# Designing a minibinder against the nuclease SfsA

A lone phenylalanine, set in a loop beside an arginine, marks this otherwise largely polar site on the DNA/RNA nuclease SfsA from Lapidilactobacillus. All structures and outcomes below are model predictions, untested by experiment.

Target sequence: MRYPQVKLATFQARPNRFIADCQLDDQLVVAHVKNTGKCRELLVSGATVALTYCPSPQRKTDYDLIAVLHAGRWINLDSQIPNDLAAAGVRRGLIVLPGLAPVAEVRREVVFQDSRLDLAGTSRDNEAFFVEVKGVTLLNGQLAAFPDAVTTRGLKHVHTLMAAQQAGYQAYLLFIVQAAGITTMTINRRLQPALATAIAAAQAVGVQVLVYGCQVTADTIEVAEPLRFSLDIDFILPE

Starting binder, 76 residues: MTDEERKEELIRFGLSRDAAEKLVAAGNSAERKAALREFAEDEGDPEMIEIIDEYFASGNKSQDEVQEFVKYLLSQ

Computed backbone of the complex, before any changes:
Amino acid sequence: MRYPQVKLATFQARPNRFIADCQLDDQLVVAHVKNTGKCRELLVSGATVALTYCPSPQRKTDYDLIAVLHAGRWINLDSQIPNDLAAAGVRRGLIVLPGLAPVAEVRREVVFQDSRLDLAGTSRDNEAFFVEVKGVTLLNGQLAAFPDAVTTRGLKHVHTLMAAQQAGYQAYLLFIVQAAGITTMTINRRLQPALATAIAAAQAVGVQVLVYGCQVTADTIEVAEPLRFSLDIDFILPE
Amino acid sequence: MTDEERKEELIRFGLSRDAAEKLVAAGNSAERKAALREFAEDEGDPEMIEIIDEYFASGNKSQDEVQEFVKYLLSQ
Repeated sequence: MRYPQVKLATFQARPNRFIADCQLDDQLVVAHVKNTGKCRELLVSGATVALTYCPSPQRKTDYDLIAVLHAGRWINLDSQIPNDLAAAGVRRGLIVLPGLAPVAEVRREVVFQDSRLDLAGTSRDNEAFFVEVKGVTLLNGQLAAFPDAVTTRGLKHVHTLMAAQQAGYQAYLLFIVQAAGITTMTINRRLQPALATAIAAAQAVGVQVLVYGCQVTADTIEVAEPLRFSLDIDFILPE
Repeated sequence: MTDEERKEELIRFGLSRDAAEKLVAAGNSAERKAALREFAEDEGDPEMIEIIDEYFASGNKSQDEVQEFVKYLLSQ
């Protein structure tokens, strides 16, 4: 996927979680940050960032901050794009749902038991499935981890996937790592041990955990290869 | 968008039907904040409460602005 009209800027400050002050050429501009996370390790003064120009009558800012250059690689920060990547990837067969015949239909934002799940559909053999999608931007070298902050909604979604599995659907928890150069992903158990416990319980009832890496530039992000998932790795923030 | 279209979109993104009804019926920014804050309290989500409080702290928010904010809030 490609963002339109991307320009490189220098991150200056983040007055609140919704906006960033960025130096673009000889002007200070205000960008909307497409991520509600604090991103403290990534959005530091002097960092190179990617801004996409997206004006609208309903908006107070003309730019979205969508990516940061960190430790020699682009990290995409767009919290919404993982769902688009997952839907396209599953439809095209780039993201494989193990245990199913090839996917025939994908629907987005489907309610199950008063909860919304990101994807639902059927295989060519009419096997029904649900997928919950999570973006991942917390990295240390070749290791990725989720979450970067305690997530009440993430925990709730794991329980909803368990309920879907028990109701006869095949359920998947799909992680999209929004950077290149990752080989393995784990759960940030130090931050949220209850999430790691819940994911282990979900696997025990047949929910499958999937992880895919991406190729990322200043203005593009594309799903690449599947990555290894392990609950047994201790994630430590980089220095 | 009609009120029914707004309501159905909010529900699709994960807002409760009760909160969606209150939000669409709200006549001002304070009522919109109260509807969303009540939803976040019912969910037991203190991070969501913090995000909502920060969003409304910057000034009054219109119905259209809050419609887009909910999609942003619940897409995390």

The binder's helices 4 and 5 meet that phenylalanine, the target's F18, while its acidic side chains pair with the target's R17 and K156. Each design is made from and compared with the working design, the best so far.

## Design 1

If F were changed to L at position 13, binding would probably be unaffected. In helix 1, leucine loses the ring's packing against the target's E109 but keeps the backbone hydrogen bond to R116, so the ring seems dispensable. The working design keeps F13.

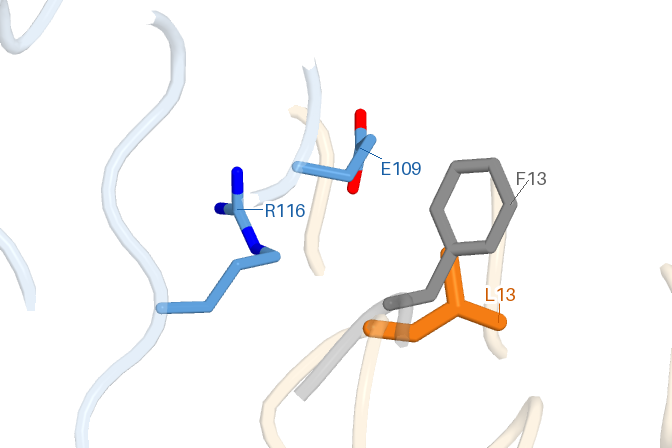
F to L at position 13 near the target's E109 and R116, with the old side chain gray, the new one orange and target residues blue. Dashes in these pictures mark polar contacts in a single prediction; a bond that most other predictions lack is treated as absent in the text.

## Design 2

Here Y to W at position 55 and N to M at position 60 are examined together. Predicted binding is enhanced. In helix 4, tryptophan rests on the target's F18 as tyrosine did, perhaps offering more nonpolar surface. Binder position 60, in a loop, makes no lasting contact either way, and F13 slips off the target's E109. Neither mutation can be credited alone; both enter the working design.

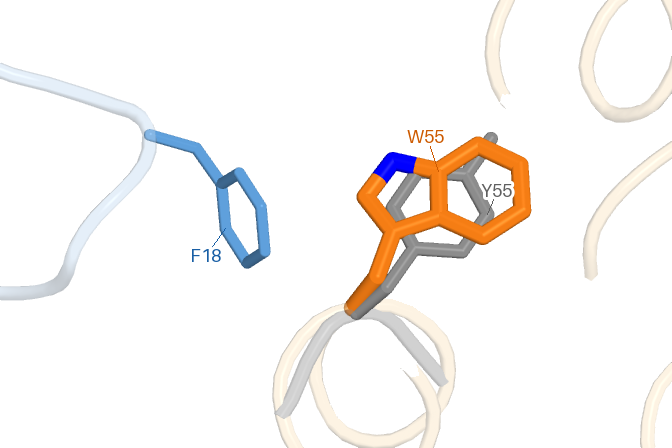
Y to W at position 55, beside the target's F18.

## Design 3

What K to Y at position 61 does is reduce predicted binding. This loop lysine lies near the target's K60, and tyrosine removes that like-charge pairing without finding a steady partner. The binder shifts: despite new contacts with the target's N16, I19 and E109, its F69 leaves F18 and its Y72 loses H32 and V33. Those losses may outweigh the electrostatic relief. The mutation is dropped.

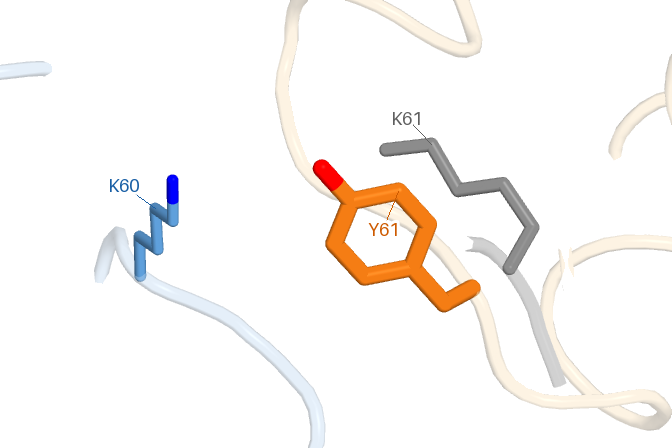
K to Y at position 61, near the target's K60.

## Design 4

If K to Y at position 61 were combined with Y to I at position 72, binding would probably stay about level. Y61 now packs against the target's K60. In helix 5, I72 keeps the target's K34 and gains Q80, but gives up F18, H32, T36 and the hydrogen bond to V33. The binder's E47 trades R17 for V150 and T152. Isoleucine apparently offsets the cost of Y61 alone, but neither mutation is kept.

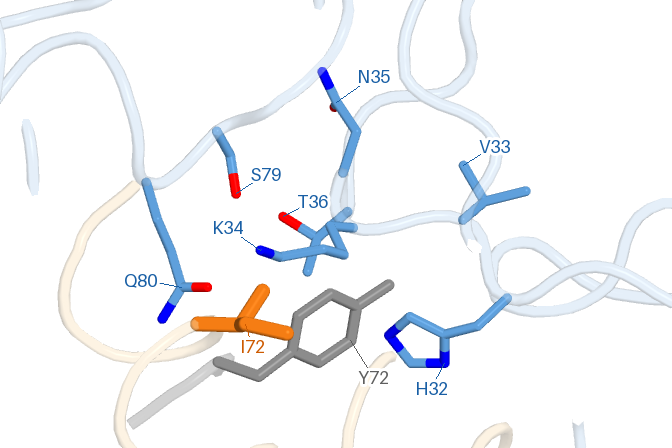
Y to I at position 72, with the target's H32 through T36, S79 and Q80.

## Design 5

Here F to L at position 13 is paired with W to F at position 55. Predicted binding is diminished. Position 13 only grazes the target before and after, and F55 still meets the target's F18. Since L13 was neutral earlier, the smaller ring at 55 is the likelier cause, though it is not tested alone. Both are discarded.

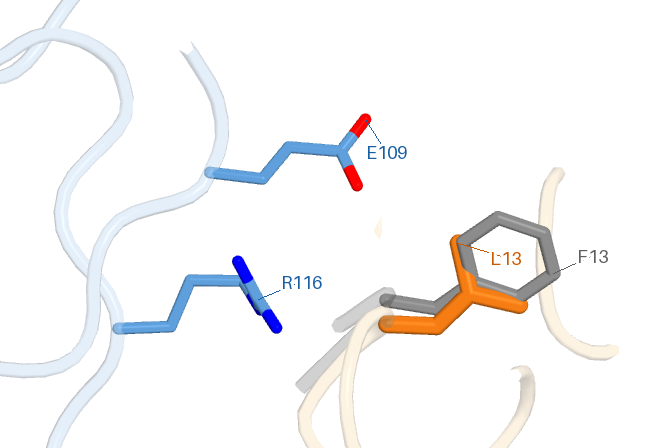
F to L at position 13, with the target's E109 and R116.

## Design 6

What D to G at position 45 does is boost predicted binding. The loop aspartate lies against the target's T152, which glycine hardly reaches. The binder's E47 leaves its salt bridge with R17 to pack against V150 and hydrogen-bond to the side chain and backbone of T152, while the binder's L74 loses a backbone bond to R153. Glycine may give E47 the room or flexibility to settle there. G45 joins the working design.

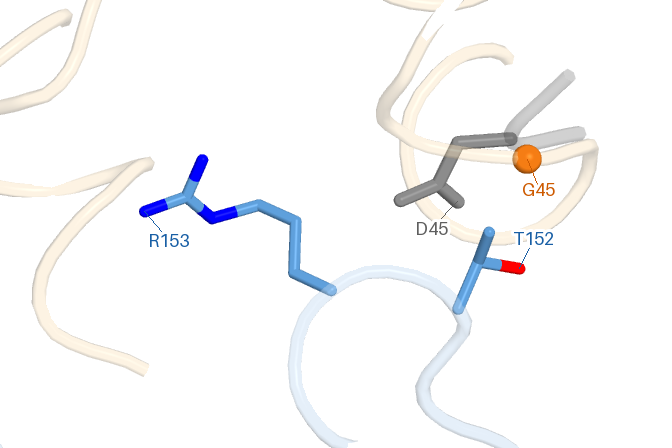
D to G at position 45, near the target's T152 and R153.

## Design 7

If L were changed to A at position 74, binding would probably be severely compromised. This helix 5 leucine lies against the target's R153, whereas alanine merely brushes R153 and R116. Arginine's long stem offers nonpolar surface, which a methyl group is probably too short to cover. L74 stays.

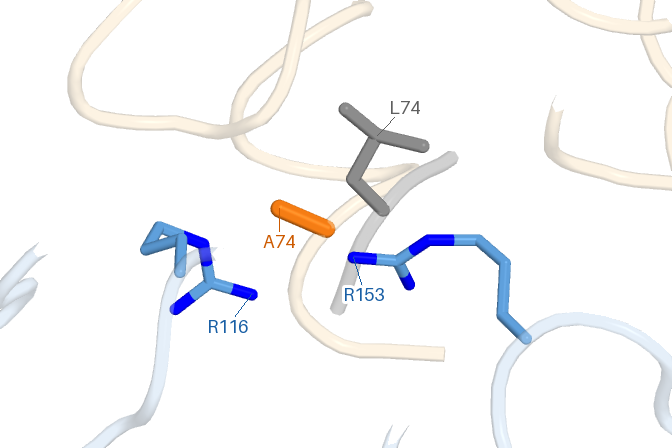
L to A at position 74, with the target's R116 and R153.

## Design 8

Here S to L at position 75 is examined, and predicted binding is enhanced. The loop serine hydrogen-bonds to the target's S79 and touches Q80; leucine instead packs against E109. The binder's K71 and L74 gain backbone hydrogen bonds to Q80 and R116, and its Q76 moves from T36 to S79, while I51 also leaves T36. Leucine plausibly helps seat the binder's tail, and it is carried forward.

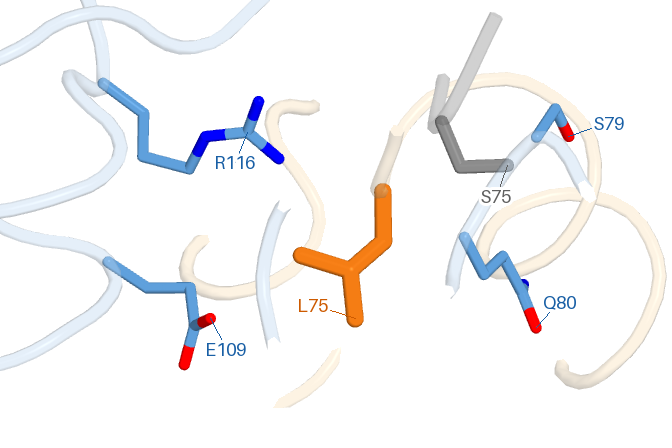
S to L at position 75, with the target's S79, Q80, E109 and R116.

## Design 9

What E to I at position 54 does is sharply reduce predicted binding. From helix 4, glutamate contacts the target's N16, R17 and F18, holding R17 by both a salt bridge and a hydrogen bond to its backbone. Isoleucine can form neither and retains only F18. The binder's E47 also loses V150 and T152. This spot appears to need the carboxylate, so E54 stays.

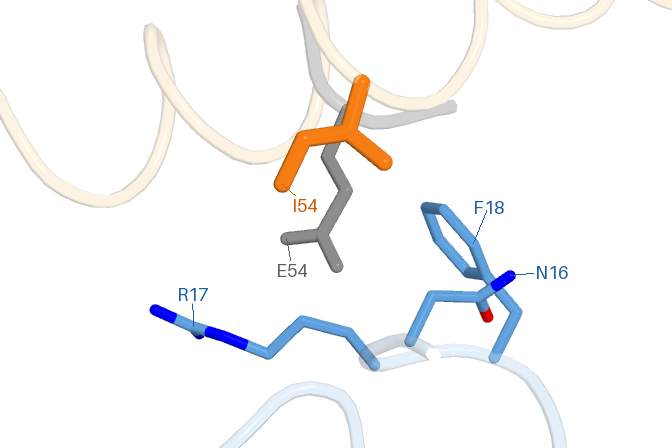
E to I at position 54, with the target's N16, R17 and F18.

## Design 10

If F to Y at position 13 and Q to Y at position 76 were both made, binding would probably be badly compromised. Y13 loses the backbone hydrogen bond to the target's R116. The terminal Y76 moves from the target's S79 to T36 and G37, and the binder's K71 loses its bond to Q80. The two effects cannot be separated, and neither mutation is kept.

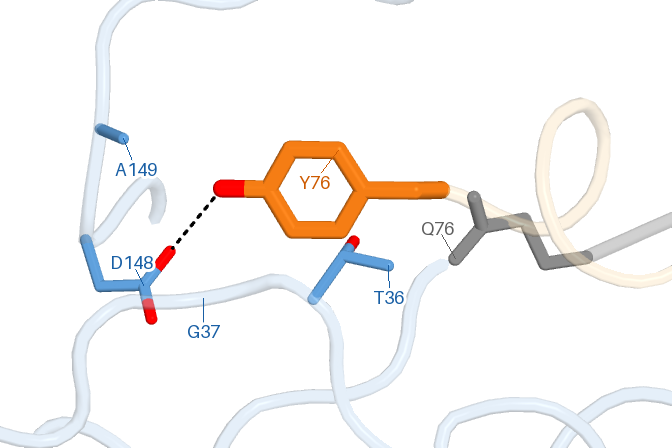
Q to Y at position 76, with the old binder overlaid on the new pose and the target's T36, G37, D148 and A149.

## Design 11

Here Q to H at position 76 is examined alone. Predicted binding is greatly diminished. Histidine keeps the target's S79 and adds Q80, but the binder's E47 abandons V150 and T152. New salt bridges from E47 to the target's R17 and from E50 to K38 evidently do not compensate. A rigid ring may suit this terminus poorly, though local contacts do not show why. Q76 stays.

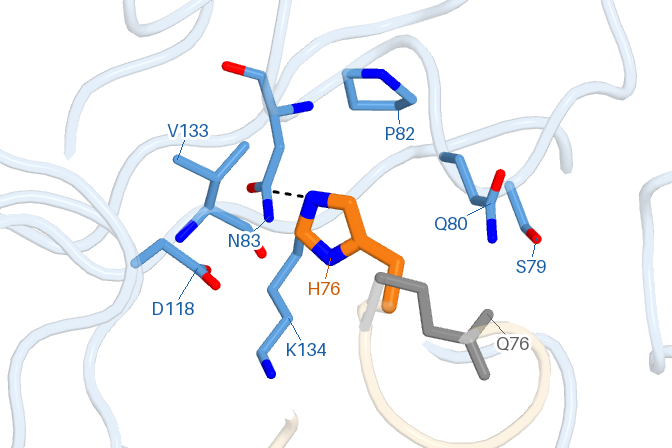
Q to H at position 76, with target residues including S79, Q80, N83 and D118.

## Design 12

What I to M at position 51 does is strongly reduce predicted binding. Both side chains reach the target's R17 and F18 from helix 4. With methionine, however, the binder's E54 no longer packs against R17, and its K71 and L74 lose their backbone bonds to Q80 and R116. The compact, branched isoleucine may position the interface better than a long, flexible chain, and it is retained.

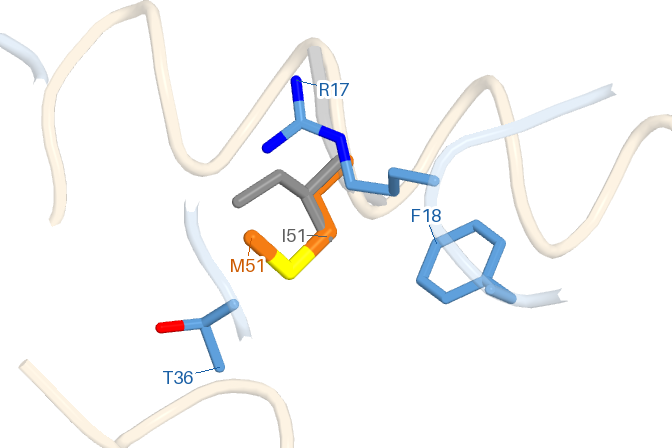
I to M at position 51, with the target's R17, F18 and T36.

## Design 13

If E were changed to T at position 43, binding would probably be little altered. The helix 3 glutamate forms a salt bridge with the target's K156, which threonine only skims. That bridge may matter little, or a new one between the binder's E65 and the target's K60 may compensate. The working design keeps E43.

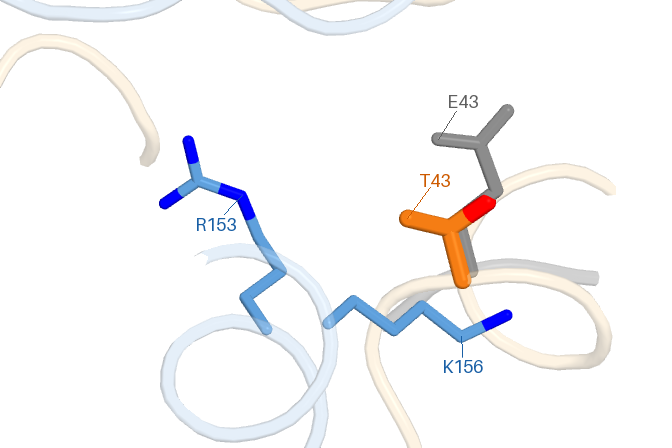
E to T at position 43, near the target's R153 and K156.

## Design 14

Here F to W at position 39 is examined, and predicted binding is much diminished. In helix 3, phenylalanine scarcely reaches the target's R153, while tryptophan packs against it. Yet the binder's Y72 leaves F18 and its K71 loses the bond to Q80. The added bulk may displace helix 5, so F39 stays.

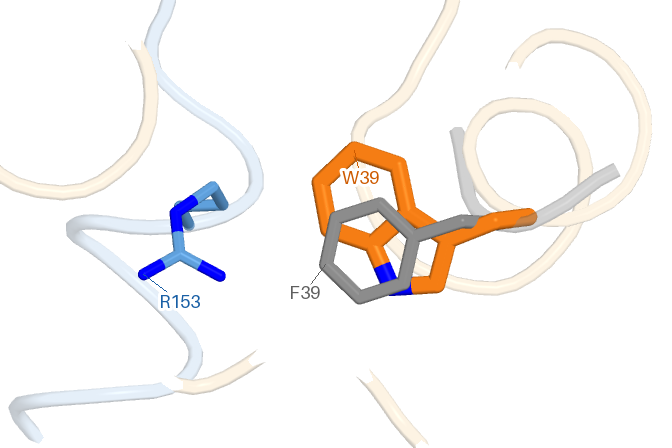
F to W at position 39, beside the target's R153.

## Design 15

What E to D at position 43 does is leave predicted binding about as it was. The shorter acid still pairs with the target's K156, and the binder's E50 gains a salt bridge to K38. With threonine also tolerated, this position looks permissive. The working design is unchanged.

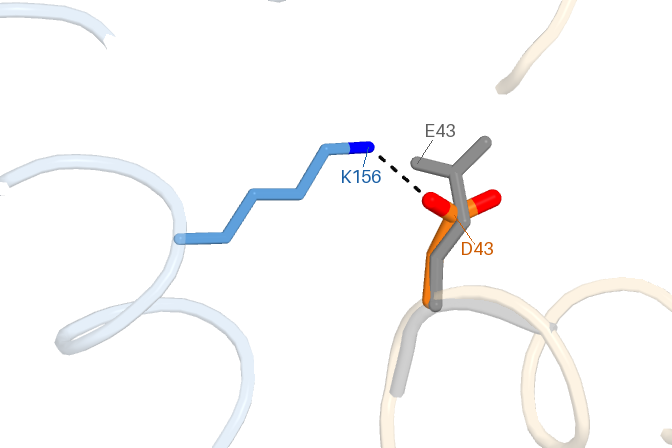
E to D at position 43, beside the target's K156.

## Design 16

If F were changed to L at position 69, binding would probably be compromised. The helix 5 ring packs against the target's F18, which leucine hardly touches, suggesting that the ring's reach matters. F69 stays.

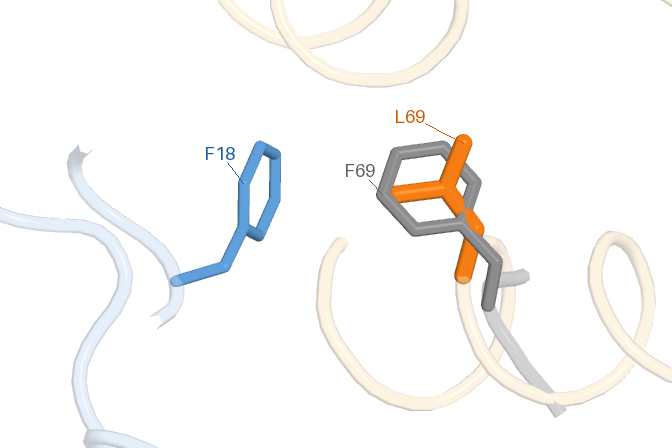
F to L at position 69, near the target's F18.

## What this target wants

Design 8 is the best overall, carrying D to G at position 45, Y to W at 55, N to M at 60 and S to L at 75. It is predicted to bind far better than the start, with a confidently modelled interface.

Final binder: MTDEERKEELIRFGLSRDAAEKLVAAGNSAERKAALREFAEDEGGPEMIEIIDEWFASGMKSQDEVQEFVKYLLLQ

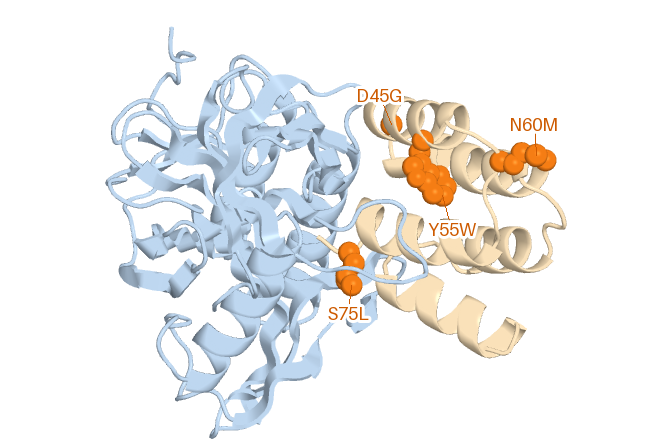
The final complex, with the target pale blue, the binder pale orange and side chains that differ from the start as orange spheres.

The predictions favor surrounding the target's F18 with a branched I51 and aromatic side chains at binder positions 55 and 69. The binder's Y72 also contributes there, though isoleucine is tolerated alongside Y61. The target's R17 calls for a glutamate at binder position 54, and its R153 and E109 are best met by leucines at 74 and 75. Glycine at 45 is favored, apparently letting the binder's E47 engage the target's T152. Position 43 is forgiving, and position 13 accepts leucine.

The models disfavor shortening L74 or F69, replacing the acid at 54 with isoleucine, and introducing methionine at 51, tryptophan at 39, histidine at 76 or tyrosine at 61 on its own. An added contact or a removed repulsion seems to help only when the rest of the interface stays seated.